# Changing a nanobody against a Rap1a immunity protein domain

The target is a Rap1a immunity protein domain-containing protein from Celeribacter ethanolicus.

Target sequence: MKYVMAAGLTVMCQIGVAQAEDLKTAYVNGCMAEGESPVVCDCAYGVAERTLDPDVIRIAIALSGGNVAAAQTLVVSAGYSGAEDPELIADVMGFARAVEAQCLP

Starting nanobody: EVQLVESGGGLVQPGGSLRLSCVGSGRFHRMWFMGWYRQAPGQEPEFLARIFFQDGINYADSVKGRFTISRDLAKSTVYLQMDYLKPEDTAVYYCNALRMPIFRFAWGQGTQVTVSS

Structure prediction before any mutation:
Amino acid sequence: MKYVMAAGLTVMCQIGVAQAEDLKTAYVNGCMAEGESPVVCDCAYGVAERTLDPDVIRIAIALSGGNVAAAQTLVVSAGYSGAEDPELIADVMGFARAVEAQCLP
Amino acid sequence: EVQLVESGGGLVQPGGSLRLSCVGSGRFHRMWFMGWYRQAPGQEPEFLARIFFQDGINYADSVKGRFTISRDLAKSTVYLQMDYLKPEDTAVYYCNALRMPIFRFAWGQGTQVTVSS
Repeated sequence: MKYVMAAGLTVMCQIGVAQAEDLKTAYVNGCMAEGESPVVCDCAYGVAERTLDPDVIRIAIALSGGNVAAAQTLVVSAGYSGAEDPELIADVMGFARAVEAQCLP
Repeated sequence: EVQLVESGGGLVQPGGSLRLSCVGSGRFHRMWFMGWYRQAPGQEPEFLARIFFQDGINYADSVKGRFTISRDLAKSTVYLQMDYLKPEDTAVYYCNALRMPIFRFAWGQGTQVTVSS
């Protein structure tokens, strides 16, 4: 009972729920780990949610956690030619400007 | 938390070469890109080159073919090789990085490059 419950069902449930709620938690935790205040991180996630494809948010989380291989895989699976893809750069730079304007002192 | 320190600037004759280095403190592999800008007195910073976390590269048209960006992740260092230098390349050169996950710029303090005969 304990062995089966811990191995199989928990992983599947966490994956399903993790995509909906854990995205914000993962982003904010990664942001604070990089030295930003909780207020800035919460504000930045709000901007990200309004302006970025969720795939881009996942790439940012993977890279901020030091998982370069995962970040590269996510870039490709999201349909970008690379981190230098012109559409991705435009979105990332637009997000960077929005966070600077709305979230930073 | 991320600190960037440039080196390799100096005085060089027209047609000469310089190699700039930018050493970053820890977490270097966690940047979306690292790159180089320059600023002459009274002007806005000018983008030169950037290298992305998966080694994609962009160059400004003004330096394409003369400047080469590269990096060494093991040394937490990004380089700018500058060839065929001209007097108009005279500026303070800044290393920068786009820090994750809020895509915030970090800047070095700059290194002076002077191209003069």

Every structure and binding outcome here is predicted, not measured. Numbering runs sequentially along each chain, without an antibody scheme.

The nanobody meets a largely helical surface with all three CDRs. In CDR1, R27 and R30 form salt bridges with target E34, while W32 rests on target I59, A83 and L88. CDR2 covers the area around target A83. CDR3 lays M100 through F103 across mostly nonpolar side chains, flanked by R99 and R104, which pair with target E36. This design is the current lead at the outset.

## 1. L98F

Binder L98, in CDR3, grazes target V92 and M93. Against the target, L98F makes for a worse binder in the prediction. The ring packs on both residues and A96, but binder I102 loses target V99, so the added bulk may displace the loop.

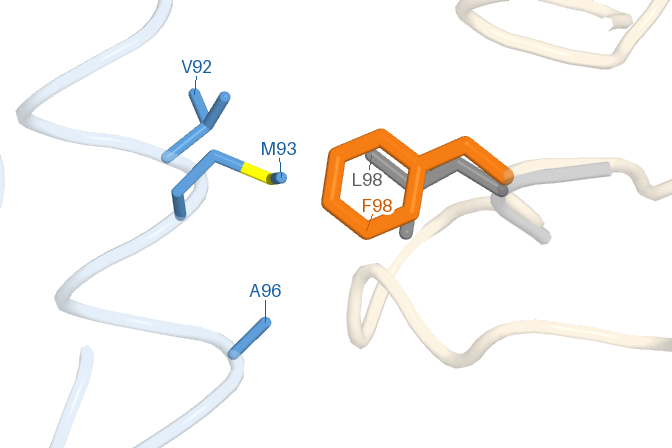
L98F beside target V92, M93 and A96, with the old side chain gray, the new one orange and target residues blue. The close-ups each come from a single predicted structure, whose polar contacts are dashed; only those that persist from model to model count as bonds in the text.

## 2. R30I, F33M, I102V

Binder R30 bonds to target E34 and S64, F33 has no steady partner, and I102 packs on target Y27, E36, A44 and V99. This mutant's affinity is estimated to be lower than the current lead's. I30 cannot form a salt bridge, M33 only brushes target M93, and the shorter V102 reaches just target C31 and E36. Either lost charge or lost packing could be responsible.

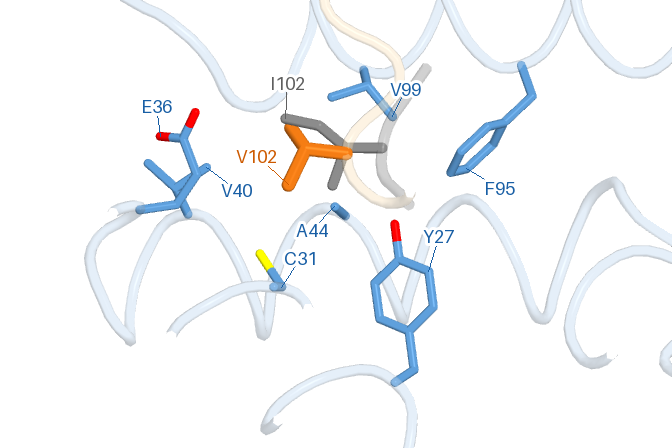
I102V among target Y27, C31, E36, A44 and V99.

## 3. F52I, G56S, L98I

In CDR2, F52 lies on target A83, E84 and I89, and G56 skims E84; binder L98 grazes target V92 and M93. These changes presumably make the binder far inferior to the current lead. I52 keeps the same partners and the other two make only light contact, but binder Q54 loses its hydrogen bond to target E84. The contacts hardly explain so large a drop.

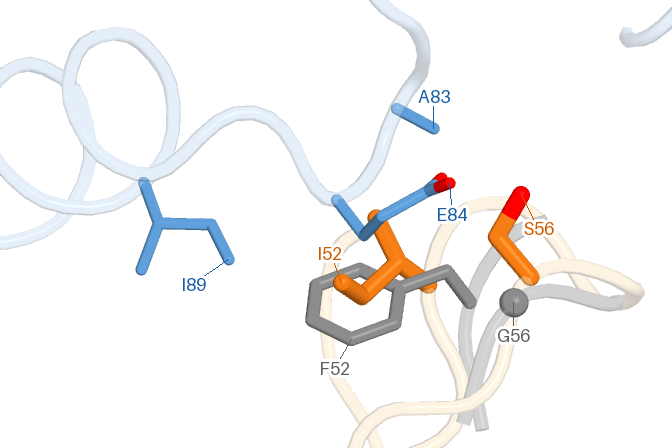
F52I and G56S near target A83, E84 and I89.

## 4. H29N, P101Y, F103I

Binder H29 touches target G66 and V68, P101 nestles against target Y27, C31 and A60, and F103 contacts target A60, V92 and F95. According to the prediction, the mutant is worse at holding the target. N29 makes little contact, I103 shifts toward target V99, and Y101 lacks proline's backbone hydrogen bond to target Y27. CDR3 may sit less well, though no single change is isolated.

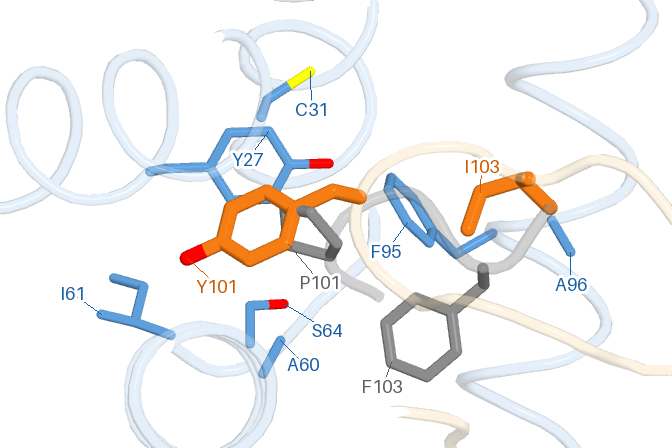
P101Y and F103I with target Y27, C31, S64, F95 and A96.

## 5. F103A

Binder F103 sets its ring against target A60, V92 and F95. F103A is expected to improve binding, and the mutant becomes the current lead. Alanine rests on target F95 and A96, while binder R99 gains a salt bridge with target E34. The ring was probably too large to let the loop settle.

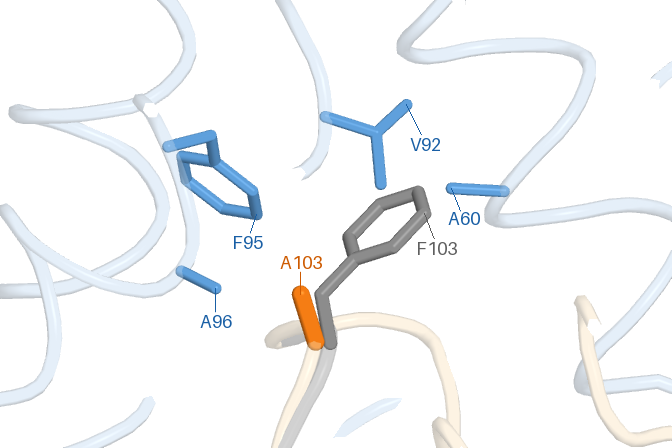
F103A with target A60, V92, F95 and A96.

## 6. P101V

Binder P101 packs on target Y27, C31, E34, A60 and S64. With P101V, the modelled binder ends up binding worse. Valine keeps most partners and the backbone bond, but neighboring I102 loses target Y27 and A44. Proline's rigidity may help position that neighbor.

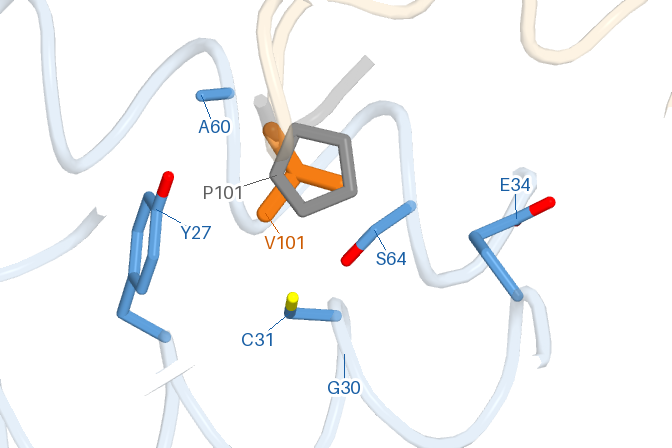
P101V near target Y27, C31, E34, A60 and S64.

## 7. L98F

With A103 in place, binder L98 lightly touches target V92. L98F makes for a worse predicted binder. F98 packs on target V92 and A96, but binder R99 loses its hydrogen bond to target E34's backbone, and P101 loses target E34 and A60. Again, the ring seems to disturb the loop.

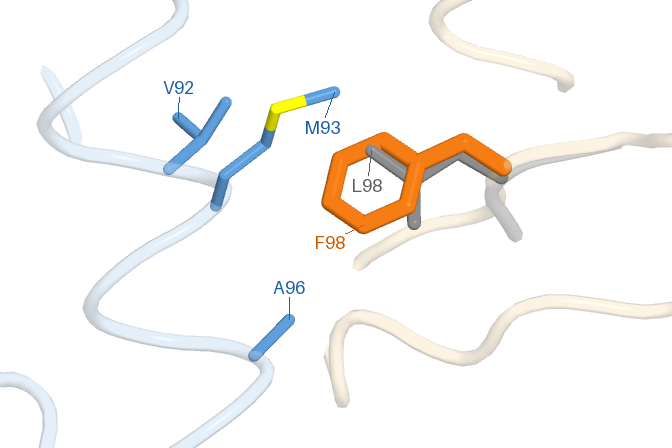
L98F against target V92, M93 and A96.

## 8. W32F

Binder W32 packs on target I59, L63, L88 and V92 and hydrogen-bonds to the backbone of A83. The W32F mutant's estimated affinity is close to the current lead's, so it is not kept. Phenylalanine gives up that bond and target I59 but covers the rest, suggesting that a smaller aromatic ring suffices.

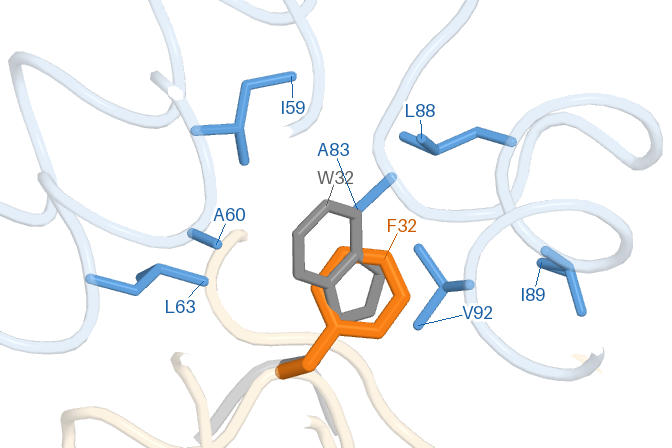
W32F among target I59, L63, A83, L88 and V92.

## 9. A103E

Binder A103 sits against target F95 and A96. For binding, A103E presumably leaves the nanobody far inferior to the current lead. Glutamate has the same neighbors, which likely buries a charge with nothing to pair with.

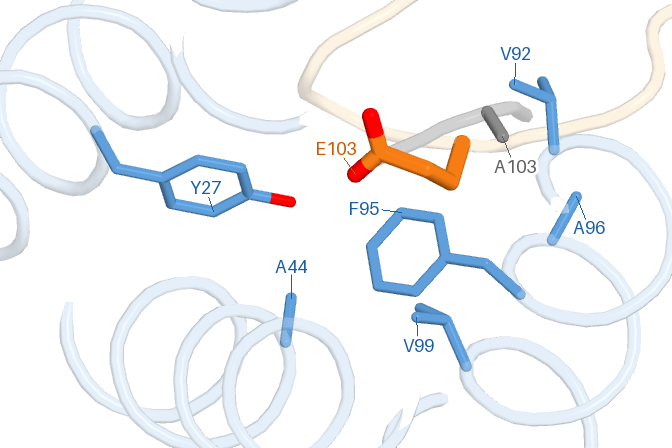
A103E near target V92, F95, A96 and V99.

## 10. A103L

The same alanine, on target F95 and A96, becomes leucine. The prediction has A103L holding the target less well. Leucine adds target V92, but binder R99 loses its backbone bond with target E34, and P101 loses target A60. Even a nonpolar side chain can apparently crowd this spot.

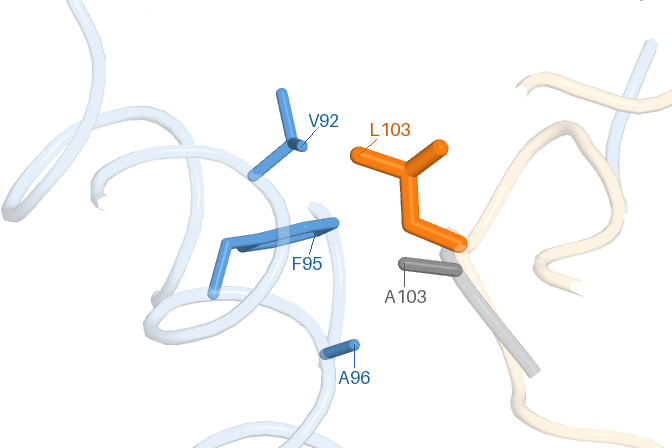
A103L beside target V92, F95 and A96.

## 11. M31L

Binder M31, in CDR1, just brushes target L63. M31L is expected to leave binding about as is, and the current lead stays. Leucine makes equally faint contact, so this position probably contributes little.

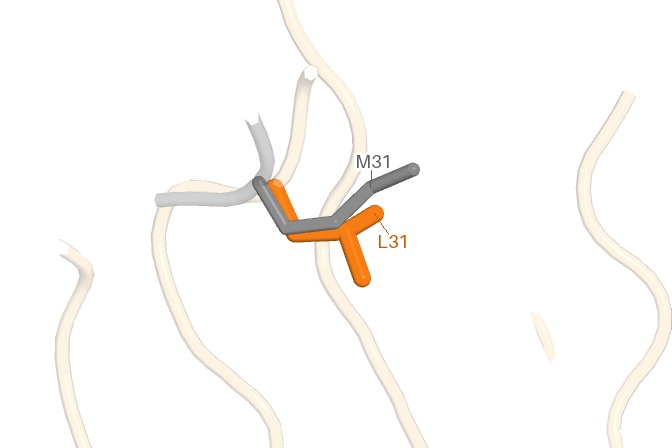
M31L, with no target residue close enough to be drawn.

## 12. F53K

Binder F53 packs on target L63, A71, Q72 and A83. With F53K, the binder ends up binding far worse in the model. Lysine reaches only target V68, and binder W32 loses target I59 and its bond to A83. A flexible, charged chain is likely a poor substitute on this mostly nonpolar patch.

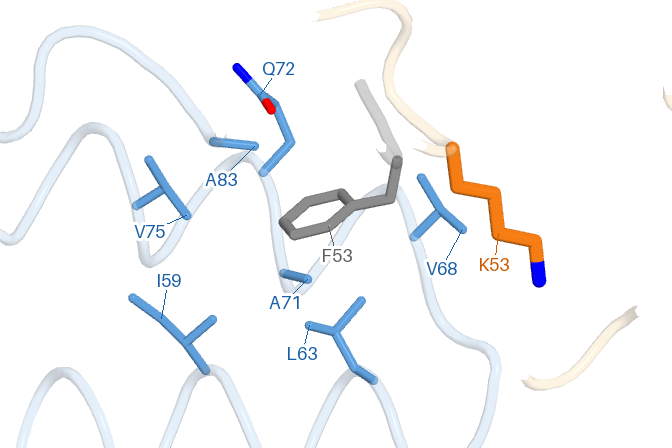
F53K with target L63, V68, A71, Q72 and A83.

## 13. F33M, R99E, A103T

Binder F33 touches target M93, R99 pairs with target E34 and E36, and A103 meets target F95 and A96. Together the changes make for a far worse predicted binder. M33 and T103 keep their partners, whereas E99 has no steady contact. Repulsion from the two target glutamates is plausible, though threonine's bulk may also count.

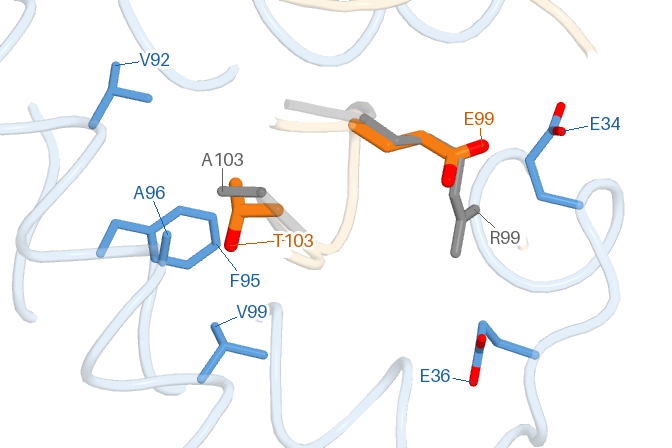
A103T and R99E with target E34, E36, F95 and A96.

## 14. R30K, W32I, I102F

Binder R30 pairs with target E34, W32 spans target I59, L63, L88 and V92, and I102 contacts target Y27, C31, E36, A44 and V99. Estimated affinity falls far below the current lead's. K30 preserves the salt bridge, but I32 retains only target L63 and V92, and F102 makes no lasting contact. Lost packing at both sites is the likely cost.

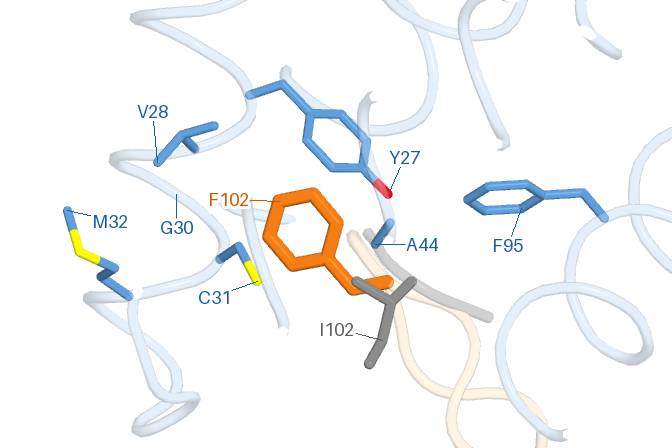
I102F near target Y27, C31, A44 and F95.

## 15. G56F, L98M, P101S

Binder G56 and L98 graze target E84 and V92, respectively, while P101 packs around target Y27, C31 and A60. The resulting binder is presumably far inferior to the current lead. F56 rests on target E84 and M98 on target M93. S101 hydrogen-bonds to target Y27 and E34 but loses proline's packing, which may contribute to the decline.

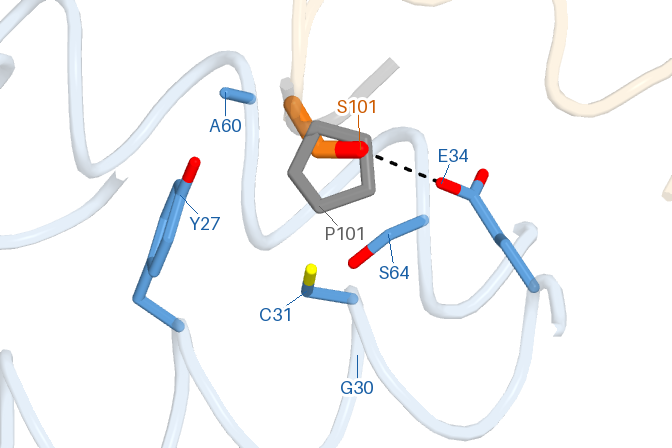
P101S with target Y27, C31, E34, A60 and S64.

## 16. W32F, R99N, M100L

Binder W32 covers the patch around target L63 and L88, R99 pairs with target E34 and E36, and M100 packs only on target A60. According to the prediction, this mutant is better at holding the target, and it becomes the current lead. F32 stays on its patch, N99 hydrogen-bonds to target E34, and L100 reaches target A60, L63, V92 and F95. Since W32F alone made little difference, the gain probably involves the CDR3 changes. Leucine's fuller packing is a plausible cause, but it cannot be separated from R99N.

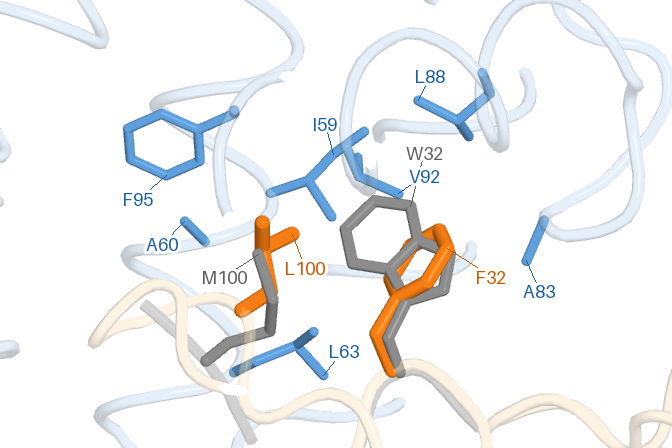
W32F and M100L among target A60, L63, L88, V92 and F95.

## 17. N58I

Binder N58, in CDR2, skims target E84 and I89. N58I is expected to leave binding much as it is and is not carried forward. Isoleucine packs on target E84 while binder N99 loses its bond to target E34, perhaps an even trade.

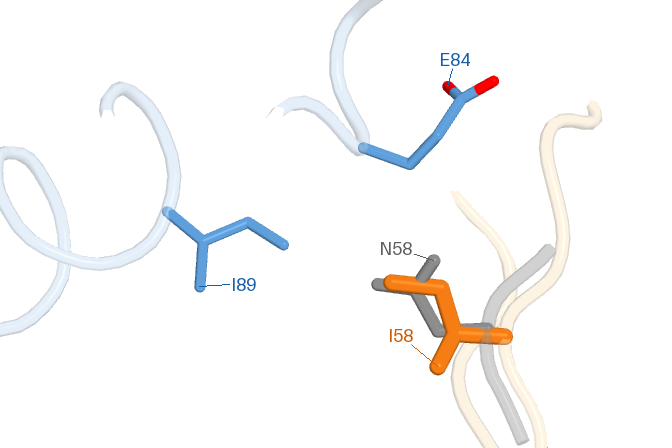
N58I beside target E84 and I89.

## 18. R27N, N58F, L100A

Binder R27 bonds to target A33 and E34, N58 skims target E84 and I89, and L100 packs on target A60, L63, V92 and F95. The modelled mutant ends up binding far worse. N27 and F58 find no steady partners, and A100 keeps only target L63. The missing salt bridge and the vacated nonpolar space may both matter.

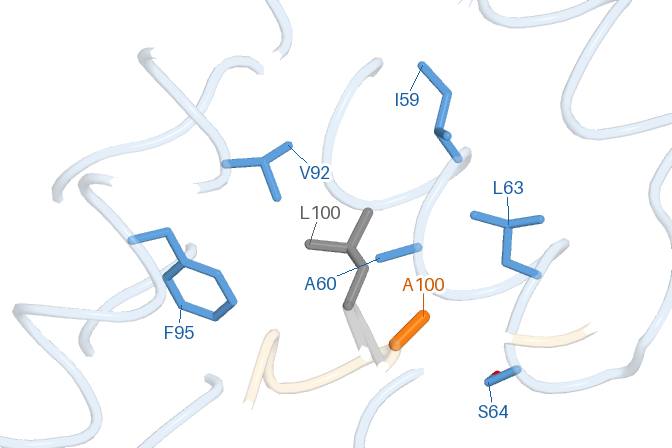
L100A near target A60, L63, V92 and F95.

## What the predictions favor

The best design is mutant 16, carrying W32F, R99N, M100L and F103A. Its interface is confidently modelled, and it is predicted to bind far better than the start.

Final nanobody: EVQLVESGGGLVQPGGSLRLSCVGSGRFHRMFFMGWYRQAPGQEPEFLARIFFQDGINYADSVKGRFTISRDLAKSTVYLQMDYLKPEDTAVYYCNALNLPIARFAWGQGTQVTVSS

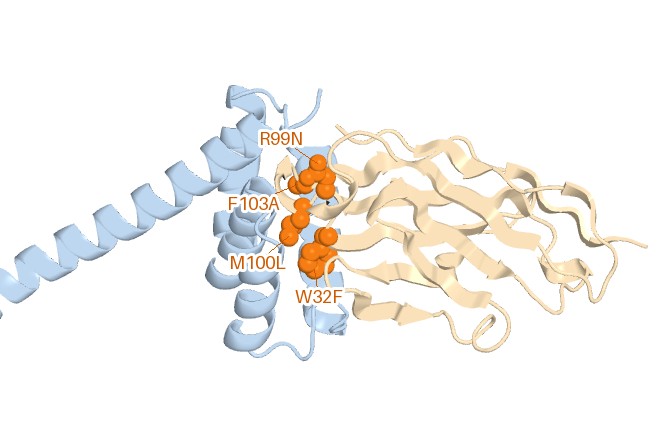
The final complex, with the target pale blue, the binder pale orange and side chains that differ from the start as orange spheres.

The predictions favor close-fitting nonpolar side chains across the target's helices: an aromatic ring at binder 32 for target L63 and L88, phenylalanine at binder 53 for target A71 and A83, and alanine at binder 103 against target F95 and A96. Proline suits binder 101. L100 and I102 also pack well, although they were only tested alongside other changes.

Target E34 and E36 are met by binder R27, R30 and R104, with neutral N99 acceptable between them. Binder positions 31 and 58 tolerate the aliphatic replacements tried. The predictions argue against a ring at binder 98, bulk or negative charge at 103, lysine at 53 and probably an acid at 99.